Researcher: The target is a Sel1 repeat family protein from Plectus sambesii: MYGMGKGVPQSDEEAVKWSRKAAEQGYAEAQFIMGMMYQEGKGVPQSDEEAVKWYKKAAGQGLAEAQANLGVMYQNGQGVPRSDEEAVKWYKKAAGQGLAEAQAYLALINMEKPGDQ

The starting binder is a nanobody: EVQLVESGGGLVQPGGSLRLSCAASGRIPEDYYIGWFRQAPGQEREFVALIRLKTGKSDYSDSAKGRFTISRDNAKNTVYLQMNSLKPEDTGVYFCAAIRTLFRPYDYWGQGTQVTVSS

A model of the two together, with the target as the first chain:
């Protein structure tokens, strides 16, 4: 997931330091990594609100994995008010790029619709 | 920690059938879904089928509808994918994954089983 090659940092805190520098320079993959580190509390205090901020930046640049994770945040109400409508919007963007997990999330939401039970 | 192991792949002629198994090392909570995915060489992974463990309700990709059936045996902690009328384009590595949207997209993935459909 984190995508770093040889010479990766020795700790989560060092990984955050390098990822933040790249994310602040606008690299979408680094912004996505920052979102994940905040969501999991790795190298930074856990914060769904901070995770959403970073996912929004990466998703806005078209990174499909960030679009899918942003959808999950909306579906669960993590760091943003819960909204299935927003979740579907972001999942459709990620699925439109061929991301398999987003296709599964769209199927999941469809299976949970009222009246399908 | 639960681990998923796929099995049942192999070489089959076009029009043939295979039954894949996704066995869990322990009980998976009922609020999980099990999904099947596949990846052909040089292609991105694609969704195949999804089943809700609590109810058995399922859904399929367009390419799988009418040919594939996902099912569960909760007593054995196993989910199956029955694949009928196989085509060369079904060739790939098939993965199962346990899916819960409350926390993370995928908590558990299997290692994959190869399916080859060839004359």

Where does it sit?

Modeller: All structures and binding effects here are computed predictions, not measurements. Numbering is sequential along each chain, without an antibody scheme. The site is mostly helical. The binder's framework residues F37, R45 and F47 cover a patch formed by target A100, Q103, A104 and A107. Binder Y33 in CDR1 and several CDR2 residues meet target L108, M111 and E112, while CDR3 reaches target Q75, N76 and Y105. Each design modifies the parent, meaning the best binder so far.

Researcher: Is the design with Y33F, L50H, S58D and D59S predicted to bind less or more tightly than the parent?

Modeller: Less tightly. Y33F removes the hydroxyl that hydrogen-bonds to target E112, and L50H puts a polar ring where leucine touched the nonpolar target residues A107, L108 and M111. Either could hurt, but the design cannot be placed reliably, so its new contacts are unknown.

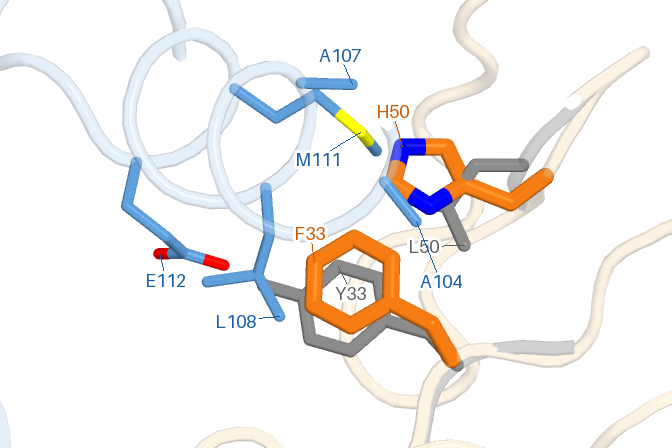
L50H and Y33F overlaid on the parent's pose near target L108, M111 and E112, with old side chains gray, new ones orange and target residues blue. Each close-up shows one of several predicted models, with close polar atoms joined by dashes; a bond that most other predictions lack is treated as absent in the text.

Researcher: Do L50I, R52A, D59I and F103Y tighten or loosen the modelled complex?

Modeller: They loosen it, leaving the pose uncertain. Alanine cannot keep binder R52's salt bridge to target E112, and the isoleucines reshape the surface facing target A107 and M111. These effects cannot be separated.

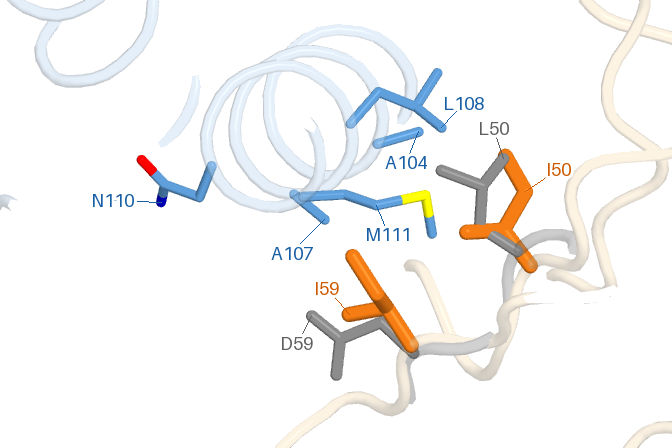
L50I and D59I beside target A107, L108 and M111.

Researcher: Estimate whether Y33M, R52F, K57Y and R104Y improve, impair or maintain binding.

Modeller: They are expected to impair it. No dependable pose emerges, but binder Y33 and R52 both made polar bonds to target E112, and methionine and phenylalanine would offer that carboxylate nothing comparable.

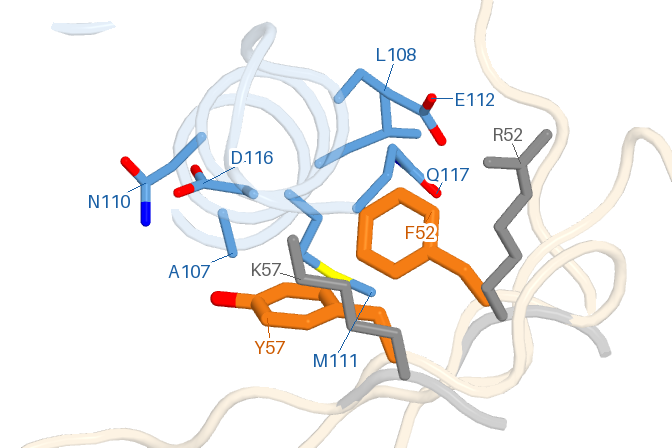
K57Y and R52F overlaid on the parent's pose near target M111, E112 and D116.

Researcher: Is predicted binding worse or better with L50R, R52N, L102W and R104F?

Modeller: Worse. L50R brings a charge to the nonpolar patch around target L108, while R52N removes the charge paired with target E112. Both are plausible causes, though the new arrangement is unresolved.

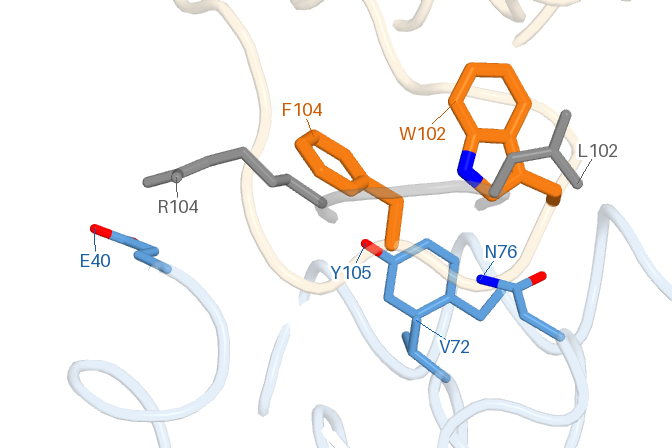
L102W and R104F overlaid on the parent's pose near target V72, N76 and Y105.

Researcher: Do Y33K, S58N, I99L and T101S improve predicted recognition of the target?

Modeller: No, it worsens. The binder gives up the Y33 ring that lay against target L108 and M111, and trims T101, which touched target Q75 and L108. Lost packing may be responsible, but there is no trustworthy pose to check.

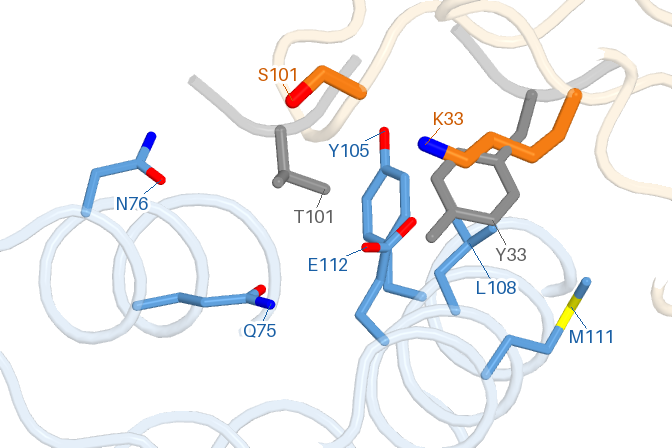
T101S and Y33K with target Q75, N76, L108 and E112.

Researcher: Classify the computed effect of R52V and K57R on affinity: enhancing, neutral or detrimental?

Modeller: Detrimental. K57R preserves a positive charge near target D116, whereas R52V forfeits the salt bridge to target E112. That makes valine the likelier cause, although the changes come together and the placement is uncertain.

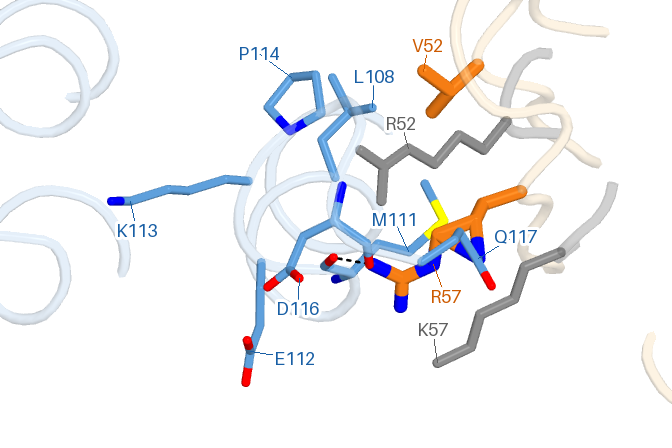
K57R and R52V with target M111, E112 and D116.

Researcher: Is the I99Y design expected to bind less or more tightly?

Modeller: Less tightly. Binder I99 only grazes target A104, Y105 and L108. A bulky tyrosine may not fit that space, though without a reliable pose, crowding remains an inference.

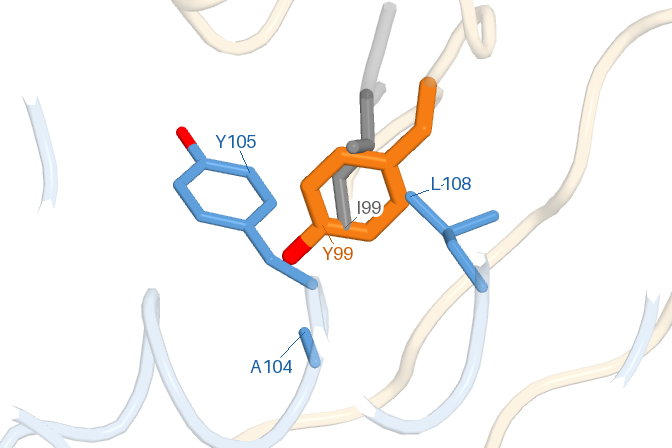
I99Y beside target A104, Y105 and L108.

Researcher: In the model, does L102I tighten or loosen the complex?

Modeller: Neither; it is about the same, so the parent stays. Leucine rested against target N76 and hydrogen-bonded to it through the backbone. Isoleucine merely brushes target V72, and binder P105 loses contact with target Y105. Those contacts seem dispensable here.

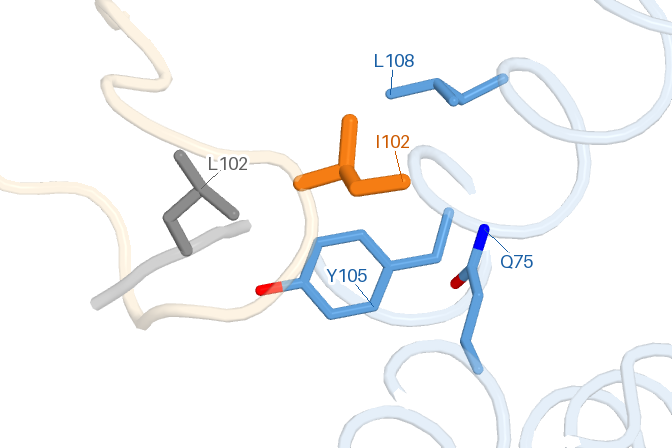
L102I near target Q75, Y105 and L108, with the parent overlaid on the new pose.

Researcher: Estimate whether F103N improves, impairs or maintains binding.

Modeller: It is expected to improve binding, and this design becomes the parent. The CDR3 phenylalanine hardly reached target N76, the asparagine has no lasting target contact, and binder K57 loses its hydrogen bond to the backbone of target D116. The contacts do not explain the gain.

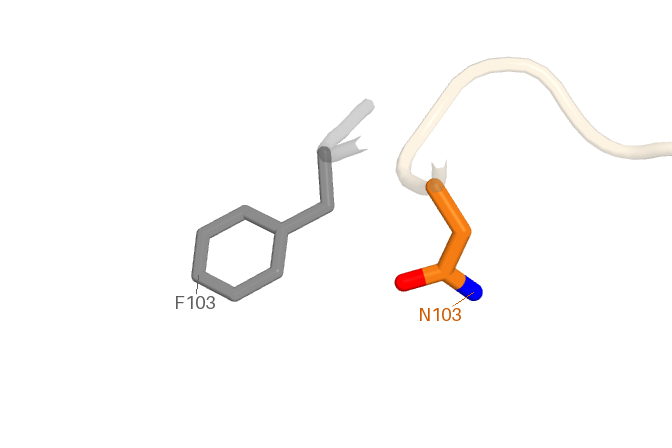
F103N, with no target residue close enough to draw.

Researcher: Is modelled binding worse or better with K57R, R100S, T101R and L102T?

Modeller: Better, and all four carry forward. Binder R101 keeps the backbone hydrogen bond to target N76 and takes over the salt bridge to target E112 from binder R52, despite approaching the positive target R82. Binder R57 adds a hydrogen bond to the backbone of target M111, and binder Y106 gains one to target E40. Binder S100 and T102 make little or no contact. The reach and charge of R101 may help, but this design does not isolate them.

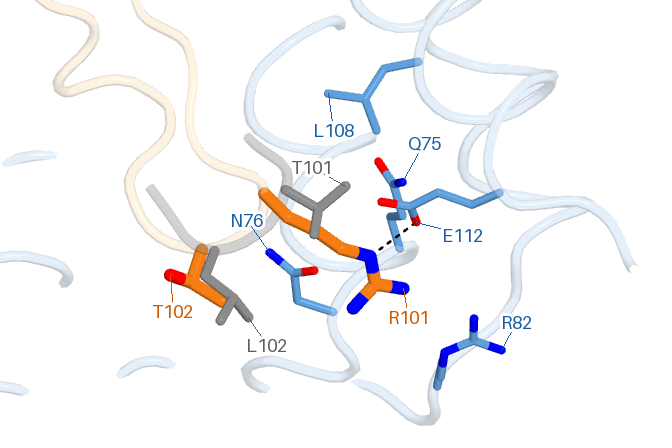
T101R and L102T with target N76, R82, L108 and E112.

Researcher: Do L50N and T55G improve recognition in the predictions?

Modeller: No, it worsens greatly, and no convincing pose remains. Asparagine is a poor chemical match for target A107, L108 and M111, which the leucine covered. Binder T55 had no persistent contact, so L50N is the stronger suspect, although glycine could also make CDR2 too flexible.

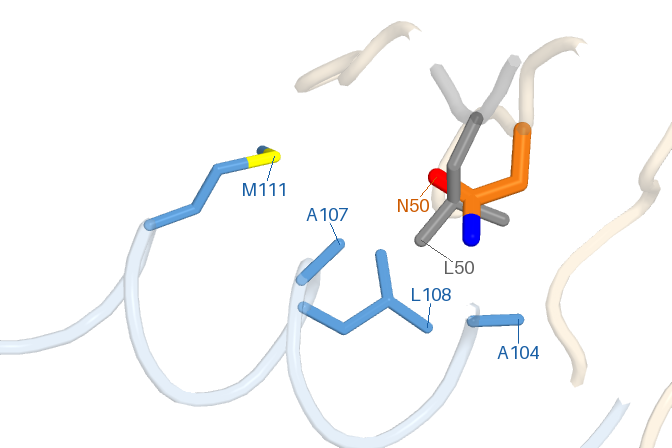
L50N beside target A104, A107, L108 and M111.

Researcher: Is R101F enhancing, neutral or detrimental for predicted affinity?

Modeller: Strongly detrimental. Phenylalanine lies against target Q75 and L108 but loses the salt bridge to target E112 and the backbone hydrogen bond to target N76. Binder R52 resumes its own bridge without rescuing the design, suggesting that polar bonds from position 101 are worth more than aromatic packing there.

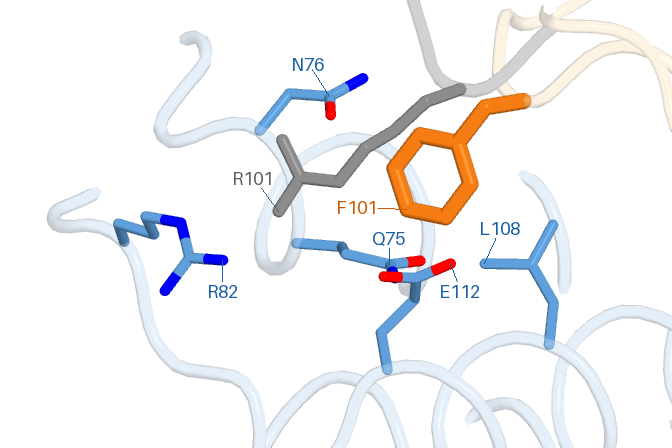
R101F with target Q75, N76, L108 and E112.

Researcher: Is the Y33L design predicted to bind less or more tightly?

Modeller: Less tightly. Leucine still touches target L108, but loses tyrosine's contact with target M111 and its hydrogen bond to target E112. Binder R101 also stops packing against that glutamate, although binder R52 pairs with it again. Tyrosine probably suits this spot because its ring covers nonpolar surface while its hydroxyl reaches the carboxylate.

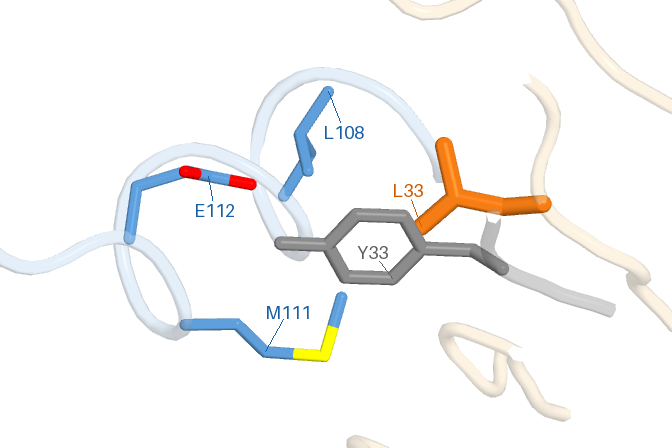
Y33L beside target L108, M111 and E112.

Researcher: Do P105S and D107N tighten or loosen the computed complex?

Modeller: They tighten it greatly, giving a new parent. Binder N107 keeps aspartate's hydrogen bond to target Y105 and adds one to target E101: an amide can donate to a carboxylate that aspartate would repel. Binder P105 touched target N69, whereas serine only skims target M36 and E40.

Elsewhere, the backbone of binder S100 now bonds to target Y105, binder L50 reaches target A104, and binder R101 meets target Q75, while binder Y106 leaves target E40. Removing proline may let CDR3 settle differently, but neither change can take the credit alone.

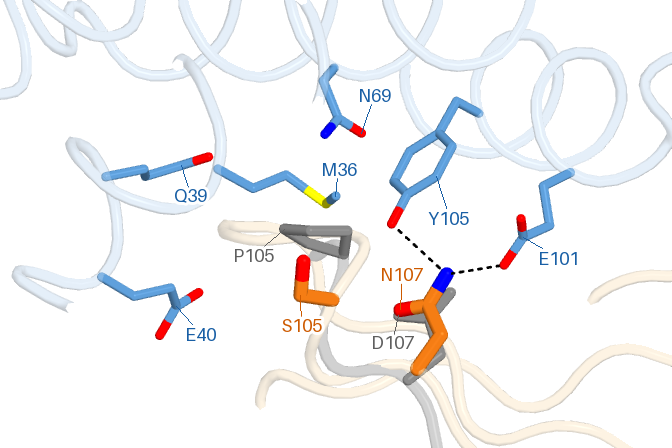
P105S and D107N with target M36, E40, N69, E101 and Y105.

Researcher: Estimate whether Y33I and R101S improve, impair or maintain binding.

Modeller: They are predicted to impair it severely. Isoleucine retains only the contact with target L108, and serine only the backbone hydrogen bond to target N76. Both positions lose their hold on target E112, along with much of their packing, which plausibly explains the drop.

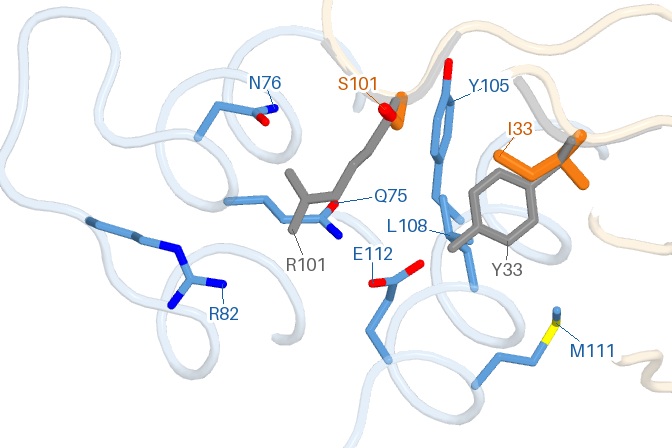
R101S and Y33I with target N76, L108, M111 and E112.

Researcher: Is expected binding worse or better with Y33F, R57K, S58T and R104P?

Modeller: Worse. Proline touches target N69, V72 and Y105, but lacks arginine's hydrogen bond to target N69 and salt bridge to target E101. Binder F33 cannot hydrogen-bond to target E112, and binder K57 keeps the bridge to target D116 but releases target M111. S58T alters little, while binder T102 loses its backbone bond to target Q78. The cost may be spread across these polar losses.

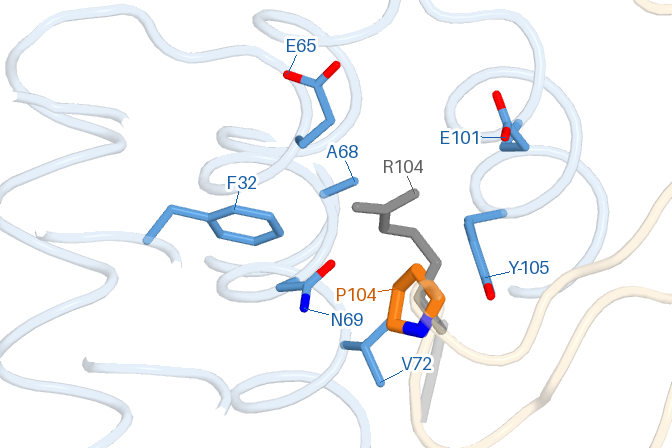
R104P with target E65, N69, V72, E101 and Y105.

Researcher: Do Y33F and Y106W confer better modelled recognition?

Modeller: No, it becomes far worse. Phenylalanine preserves the packing against target L108 and M111 but drops the hydrogen bond to target E112. Tryptophan reaches target A104 and Y105, where binder Y106 had no stable contact. Binder R45 gains a salt bridge to target E101, among other additions, but binder L50, S100 and R101 lose contacts with target A104, Y105 and Q75, respectively. The missing hydroxyl, a loop displaced by the larger ring, or both could be responsible.

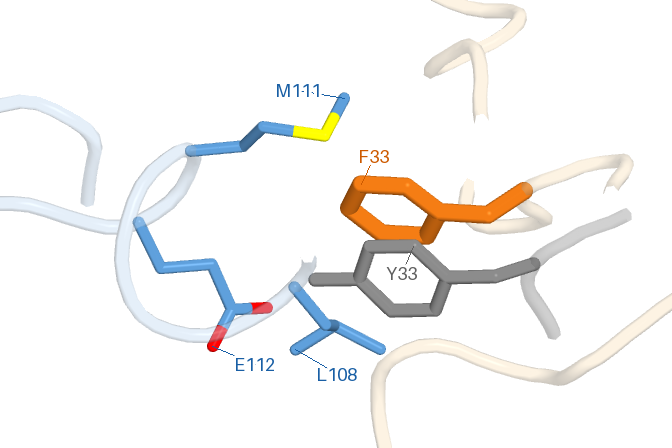
Y33F beside target L108, M111 and E112.

Researcher: Which design is best overall?

Modeller: The one carrying K57R, R100S, T101R, L102T, F103N, P105S and D107N. It is predicted to bind far better than the start, with a confidently modelled interface. Its sequence is: EVQLVESGGGLVQPGGSLRLSCAASGRIPEDYYIGWFRQAPGQEREFVALIRLKTGRSDYSDSAKGRFTISRDNAKNTVYLQMNSLKPEDTGVYFCAAISRTNRSYNYWGQGTQVTVSS

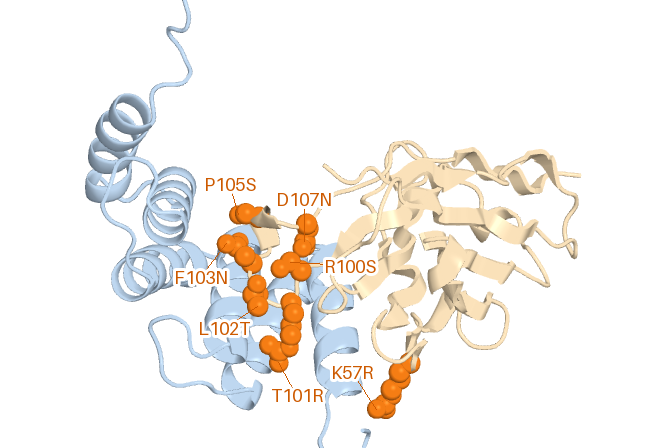
The whole final complex, with the target pale blue, the binder pale orange and side chains that differ from the start as orange spheres.

Researcher: What does this target want from a binder?

Modeller: The predictions favor a nonpolar core bordered by partners for the target's acidic residues. Binder F37, F47 and L50 cover target A100, A104, A107, L108 and M111. Tyrosine at binder position 33 and arginine at 101 both engage target E112, and single changes support each of them.

With less direct evidence, the predictions also favor binder R57 against target D116, binder R104 and N107 against target E101, and serine at 105, which appears only alongside N107. Asparagine beats phenylalanine at binder position 103 without holding a contact.

They disfavor replacing binder Y33 or R101 and putting tyrosine at 99. Designs with a polar residue at binder position 50, proline at 104 or tryptophan at 106 also fare worse, though always in company with other changes.